The binder covered a patch on an autophagy-related protein from pineapple (Ananas comosus) where a largely hydrophobic strand lay beside a helix, bordered by loops and charged side chains.

Target sequence: MRQMLPFKEEFTFEERLQESKDILAKYPDRVPVVVERFSRTDLPEMEKRKFLVPCDMTVGQFIHILRSRLHLPSGKALFIFIQDTLPQTASIMDSMYQQYKDEDGFLYMCYSSEKTFG

The starting design was a helical minibinder of 89 residues: PSAFEEIRRQLRRVKRMYAKLLSPEERRRLDRILDEIEEIAREAERRGNEEILVALYYAVLALLFVEAEEVIREAEEVYEEFKRLLEAQ

This is the structural model for those sequences.
Amino acid sequence: MRQMLPFKEEFTFEERLQESKDILAKYPDRVPVVVERFSRTDLPEMEKRKFLVPCDMTVGQFIHILRSRLHLPSGKALFIFIQDTLPQTASIMDSMYQQYKDEDGFLYMCYSSEKTFG
Amino acid sequence: PSAFEEIRRQLRRVKRMYAKLLSPEERRRLDRILDEIEEIAREAERRGNEEILVALYYAVLALLFVEAEEVIREAEEVYEEFKRLLEAQ
Repeated sequence: MRQMLPFKEEFTFEERLQESKDILAKYPDRVPVVVERFSRTDLPEMEKRKFLVPCDMTVGQFIHILRSRLHLPSGKALFIFIQDTLPQTASIMDSMYQQYKDEDGFLYMCYSSEKTFG
Repeated sequence: PSAFEEIRRQLRRVKRMYAKLLSPEERRRLDRILDEIEEIAREAERRGNEEILVALYYAVLALLFVEAEEVIREAEEVYEEFKRLLEAQ
């Protein structure tokens, strides 16, 4: 069984920085986002963790896309965190990117079925 | 605006956002697939099937999230899925 390493453990800082720069140059109307599963959740792992998210999309719209990718039934809880904070669903993804992007140029998010971090 | 109108807007956006990133042949292939998806949306609208329209809206929106190398394959998958859903009605 192959175990997926966290994105920052699988790739060096230099690799991630170069990739985010390449993405931003090629897709200036998107922001690069890495979405990873919280280790203690009962939610499934996504096949894809790297997304090119349109700058003008709301967090709520992005959550809806993620629910579809996870095939979550109606009523199953999904929470998205940026740096242990729940962003407002009306927030714009570009605003979240500018405020919380990592030094490597990616915005990191994690998802869980529970609202609290331990 | 209606879910159908929003689907049409997003389909045009997909065409524009990937046009410069694709070869002329790839662009023609993508345009044909997106036109077929629009016809699925038009039929769903004619039938008043709001559930299919809402699901299709988000499926089309998701096409904006992928790298250029994947967009044709992803669009083909959307078309096939919703063609089957519409035919099952």

All structures and outcomes described here came from computation, and none was measured in an experiment. Each variant was built on the running best, initially the starting design, and compared with it. Mutated positions always refer to the binder.

The first variant combined E to D at position 70 with F to Y at position 82, both in helix 4. E70 had only grazed target K48, and F82 had no lasting contact. The modelled interface was essentially unchanged. D70 formed a salt bridge with K48, Y82 made no steady contact, and binder E67 lost its packing against target L52. The added charge pair was perhaps too peripheral to matter, and neither mutation was kept.

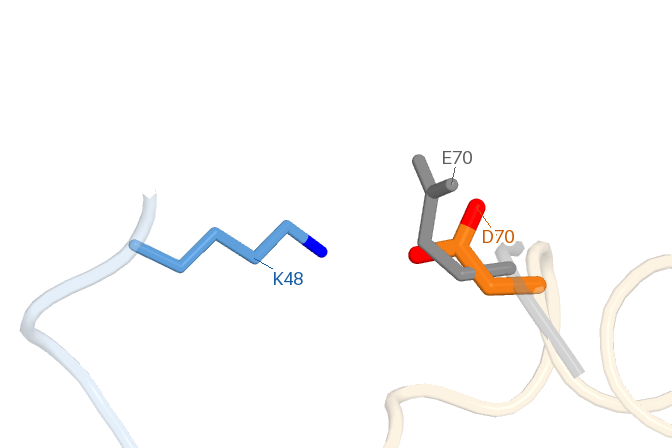
E to D at position 70 near target K48, with the old side chain in gray, the new one in orange and the target in blue. In every panel, a dashed line is a polar contact in that particular model; the text follows the consensus of the predictions, so the two can differ.

Next came R to Q at position 13 in helix 1, with F to G at position 65 in helix 3. R13 had formed a salt bridge with target D56, while F65 had nestled among target F51, V53, P54, M57, F62 and I65. The modelled interface deteriorated. Q13 lost the bridge, and G65 retained only a backbone hydrogen bond to target L52. Emptying a hydrophobic pocket was probably costly, though either mutation could have contributed.

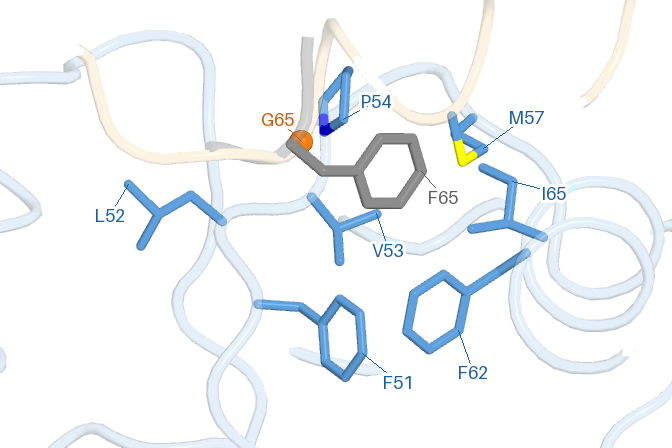
F to G at position 65 among target F51, L52, V53, P54, M57, F62 and I65.

In helix 1, M to K at position 17 was paired with L to W at position 21. M17 had rested on target D29 and R30, and L21 on target K26 and Y27. The modelled interface held steady, and the pair was set aside. K17 made a salt bridge with D29 but left R30, while W21 packed only on K26, so gains and losses may have cancelled.

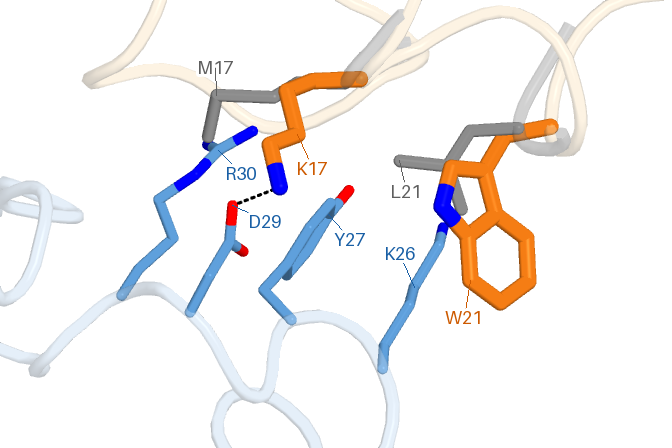
M to K at position 17 and L to W at position 21, with target K26, Y27, D29 and R30.

Y to V at position 58 removed a ring in helix 3 that had lain against H64 and I65 of the target helix. This made little difference to the modelled interface, and the running best stood. V58 merely brushed those residues and target S68, suggesting that the ring had contributed little.

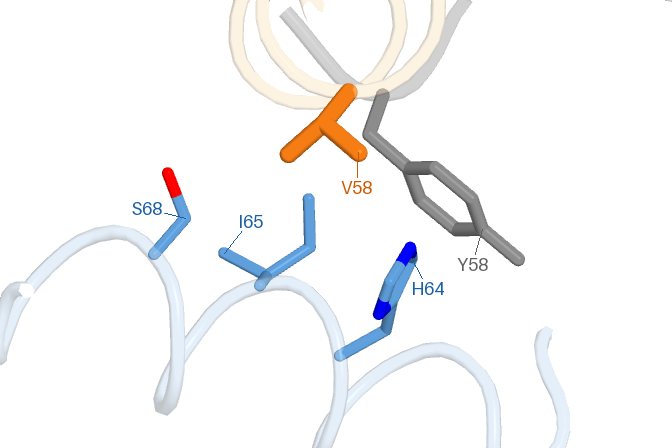
Y to V at position 58 beside target H64, I65 and S68.

A to L at position 68 enlarged a helix 4 residue that had made a backbone hydrogen bond to target Y27. The modelled interface deteriorated sharply. L68 kept the bond and packed against target K26 and Y27, but binder L21 lost contact with K26. The leucine may have crowded a spot that was already occupied.

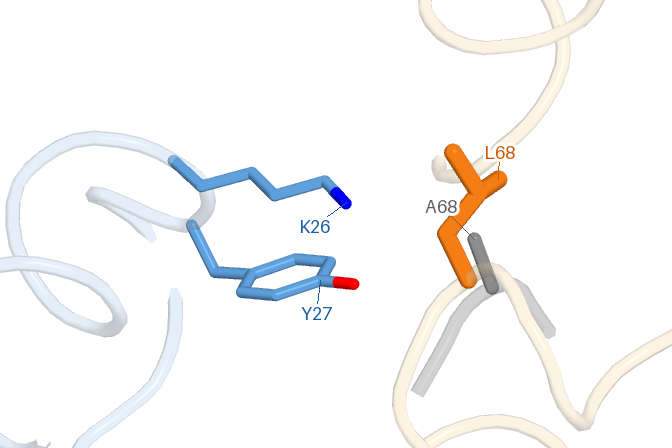
A to L at position 68 beside target K26 and Y27.

Another variant joined F to Y at position 65 with E to R at position 70. F65 had occupied the hydrophobic pocket, and E70 had lightly touched target K48. A large deterioration of the modelled interface followed. Y65 kept most pocket contacts but lost target F51, and R70 sat near the positive target residues K48 and R69. A buried hydroxyl and charge repulsion were both plausible causes, which this variant could not separate.

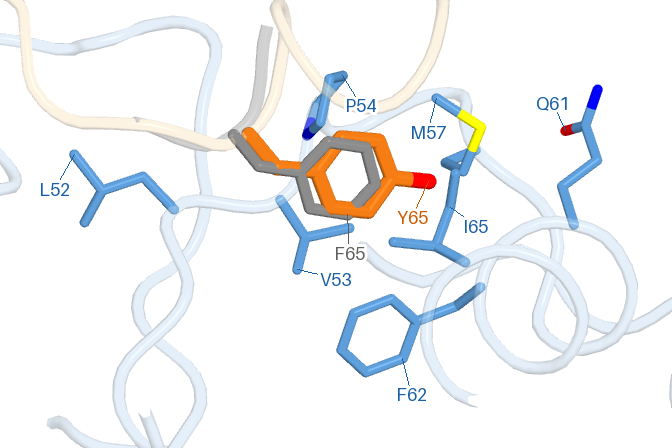
F to Y at position 65 among target L52, V53, P54, M57, F62 and I65.

A to S at position 68 added a hydroxyl to the alanine whose backbone bonded to target Y27. The modelled interface stayed about level, so alanine remained. S68 preserved that bond and added another to target K26. Set beside the leucine result, this suggested that the site accepted a small side chain but gained little from an extra hydrogen bond.

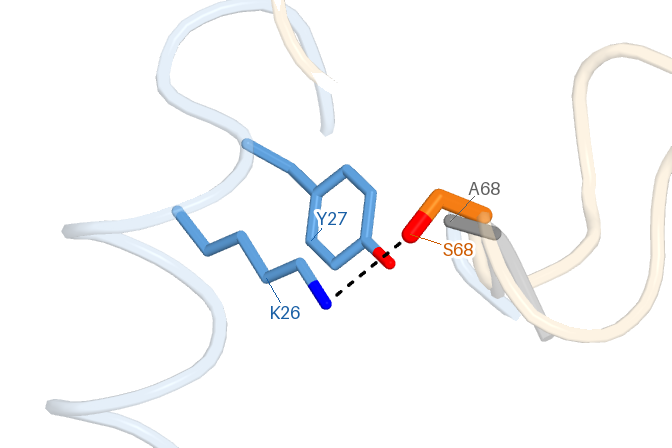
A to S at position 68 with target K26 and Y27.

L to W at position 64 replaced a helix 3 residue that had leaned on target P54 and made a backbone hydrogen bond to target R30. Here the modelled interface deteriorated. W64 retained both interactions, so the contacts did not explain the decline.

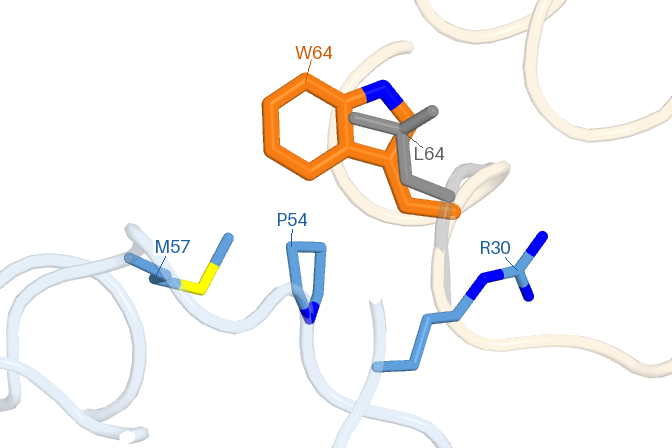
L to W at position 64 near target R30, P54 and M57.

Y to H at position 58 was then tried with A to Y at position 68. Y58 had touched target H64 and I65, and A68 had bonded to target Y27. With this pair, the modelled interface deteriorated. H58 packed only on H64, while Y68 lay against target K26, which lost its salt bridge to binder E69. Crowding at position 68 again seemed likely, although the histidine could have shared the blame.

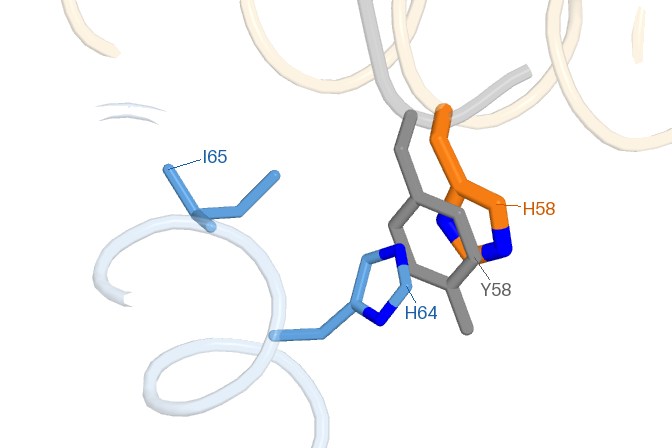
Y to H at position 58 beside target H64 and I65.

F to V at position 65 put a small branched side chain where the ring had contacted target F51, V53, P54, M57, F62 and I65. The modelled interface improved greatly, and this variant became the running best. V65 packed on F51, M57 and I65 and kept the backbone bond to target L52. Elsewhere, binder Y18 gained packing on target R30, binder L61 reached target Q61, and binder E67 formed a salt bridge with target K50. A compact aliphatic residue may have suited the pocket better than a rigid ring, letting its neighbours settle.

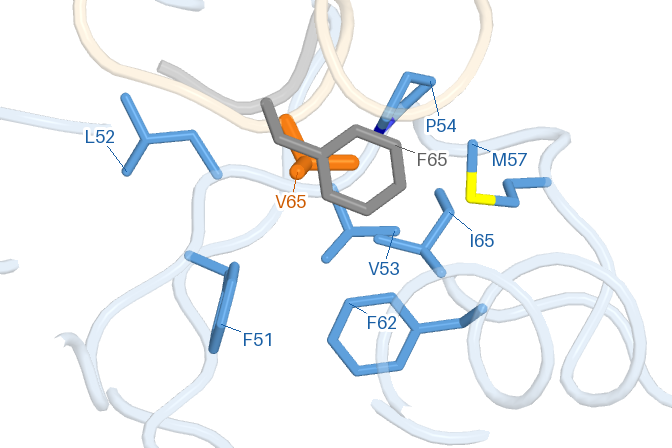
F to V at position 65 among target F51, L52, V53, P54, M57, F62 and I65.

On that background, V to F at position 54 accompanied Y to V at position 58, one turn along helix 3. V54 had lacked any steady contact, and Y58 now touched only target H64. The modelled interface improved, and both mutations joined the running best. F54 and V58 each packed against H64, and binder V65 gained target V53, although the bridge to target K50 disappeared. Since V58 had been neutral earlier, the new ring was a plausible contributor, but it was never tested alone.

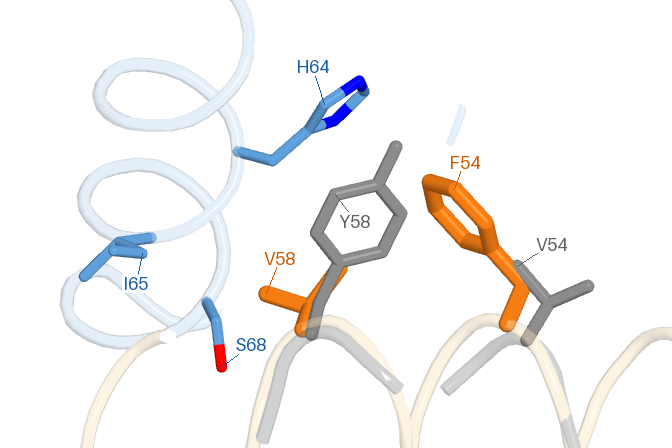
V to F at position 54 and Y to V at position 58, with target H64, I65 and S68.

E to D at position 74 shortened a helix 4 side chain that by now formed a salt bridge with target R69. The modelled interface scarcely changed, and glutamate stayed. D74 made the same bridge, so either length apparently served.

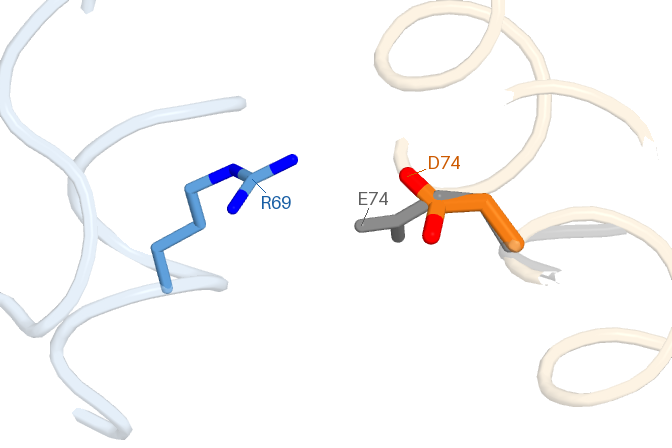
E to D at position 74 beside target R69.

The following variant carried L to Q at position 64 and V to L at position 65. L64 had contacted target R30 and P54, and V65 had packed on target F51, V53, M57 and I65. The modelled interface was comparable, and the running best was retained. Q64 kept its predecessor's contacts, and L65 additionally reached target L52, P54 and F62, while binder E74 lost its bridge to target R69. The pocket seemed to accept another aliphatic residue, without a net gain for the pair.

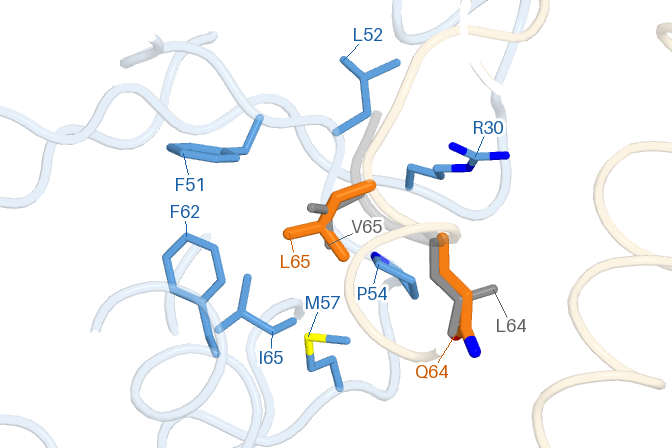
L to Q at position 64 and V to L at position 65, with target R30, F51, L52, P54, M57, F62 and I65.

V to D at position 58 came with L to M at position 61. Both old residues had faced the target helix, V58 against its H64 and L61 against its Q61 and I65. The modelled interface deteriorated. M61 held the same partners, but D58 hardly reached the target, and binder F54, Y57 and A62 lost their respective contacts with target H64, Q61 and I65. A carboxylate, which is costly to strip of water, may have unsettled this face, though its effect was not isolated.

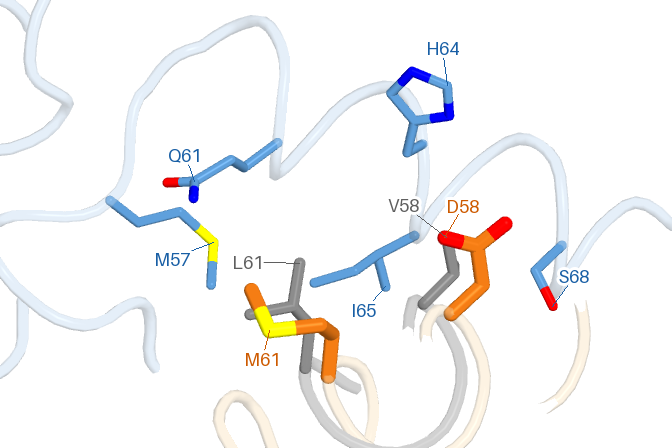
V to D at position 58 and L to M at position 61, with target M57, Q61, H64, I65 and S68.

A to G at position 62 was combined with E to D at position 74. A62 had sat against target I65, and E74 had paired with target R69. No clear change in the modelled interface resulted, and neither mutation was adopted. G62 traded its packing for a backbone hydrogen bond to R69, which D74 now only skimmed. The new bond possibly offset the losses.

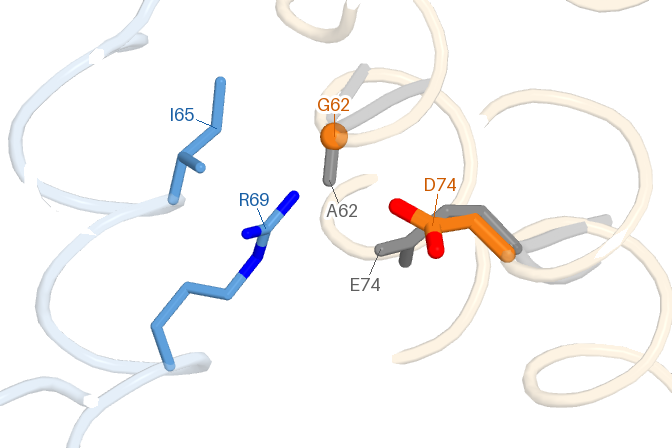
A to G at position 62 and E to D at position 74, with target I65 and R69.

V to E at position 65 was paired with E to M at position 67, in the loop after helix 3. V65 had sat in the hydrophobic pocket, and E67 had rested on target L52. The modelled interface deteriorated severely. E65 lay among target V53, M57, F62 and I65, while M67 added packing on target Y27. Burying an unpaired charge was the likeliest cause, although a role for the methionine could not be excluded.

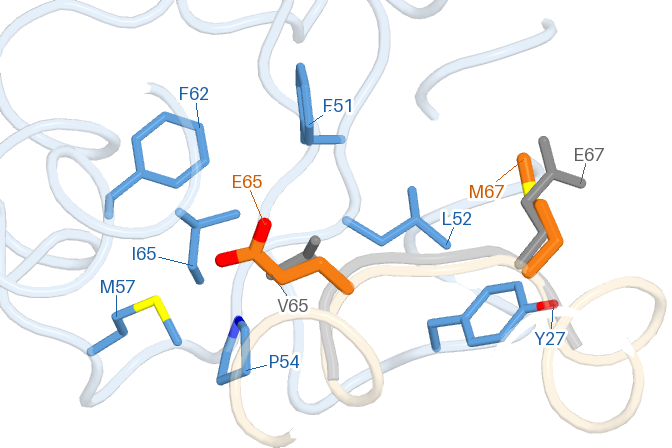
V to E at position 65 and E to M at position 67, with target Y27, F51, L52, P54, M57, F62 and I65.

E to Y at position 69 replaced the salt bridge partner of target K26. The modelled interface remained much the same, and the mutation was not kept. Y69 found no stable contact, which suggested that this bridge was dispensable.

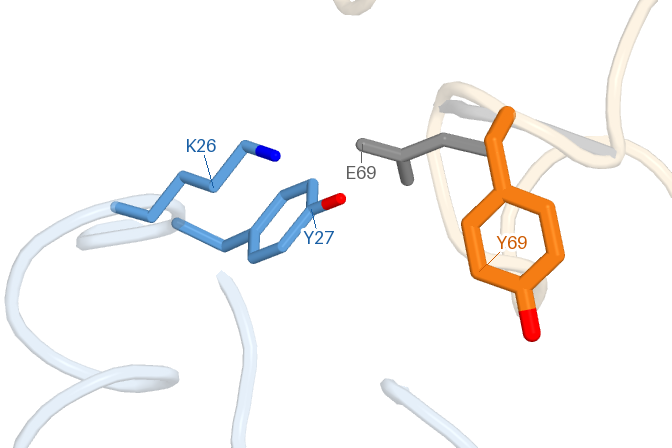
E to Y at position 69 near target K26 and Y27.

The best design overall carried V to F at position 54, Y to V at position 58 and F to V at position 65. Its modelled interface was confidently predicted and greatly improved over the start.

Final sequence: PSAFEEIRRQLRRVKRMYAKLLSPEERRRLDRILDEIEEIAREAERRGNEEILFALYVAVLALLVVEAEEVIREAEEVYEEFKRLLEAQ

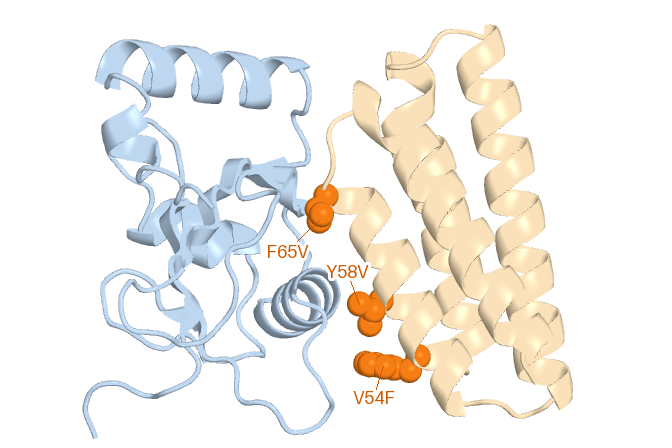
The final complex, with the target in pale blue, the binder in pale orange and the side chains that differ from the start as orange spheres.

Taken together, the predictions favored a binder centred on helix 3, with an aliphatic residue at position 65 in the pocket around target F51, V53, M57 and I65, and its backbone bonded to target L52. Valine gave the clearest gain, and leucine appeared acceptable. They also favored nonpolar side chains along the target helix, with binder F54 and V58 together on target H64 and binder L61 on target Q61 and I65, and a small alanine or serine at position 68. Salt bridges ringed the site, but gaining one at position 70 or losing one at position 69 made little predicted difference. The predictions disfavored bulk at position 68 and tryptophan at position 64. On the weaker evidence of paired mutations, they also argued against glycine, tyrosine or glutamate at position 65, aspartate at position 58, and a positive charge at position 70 beside target K48 and R69.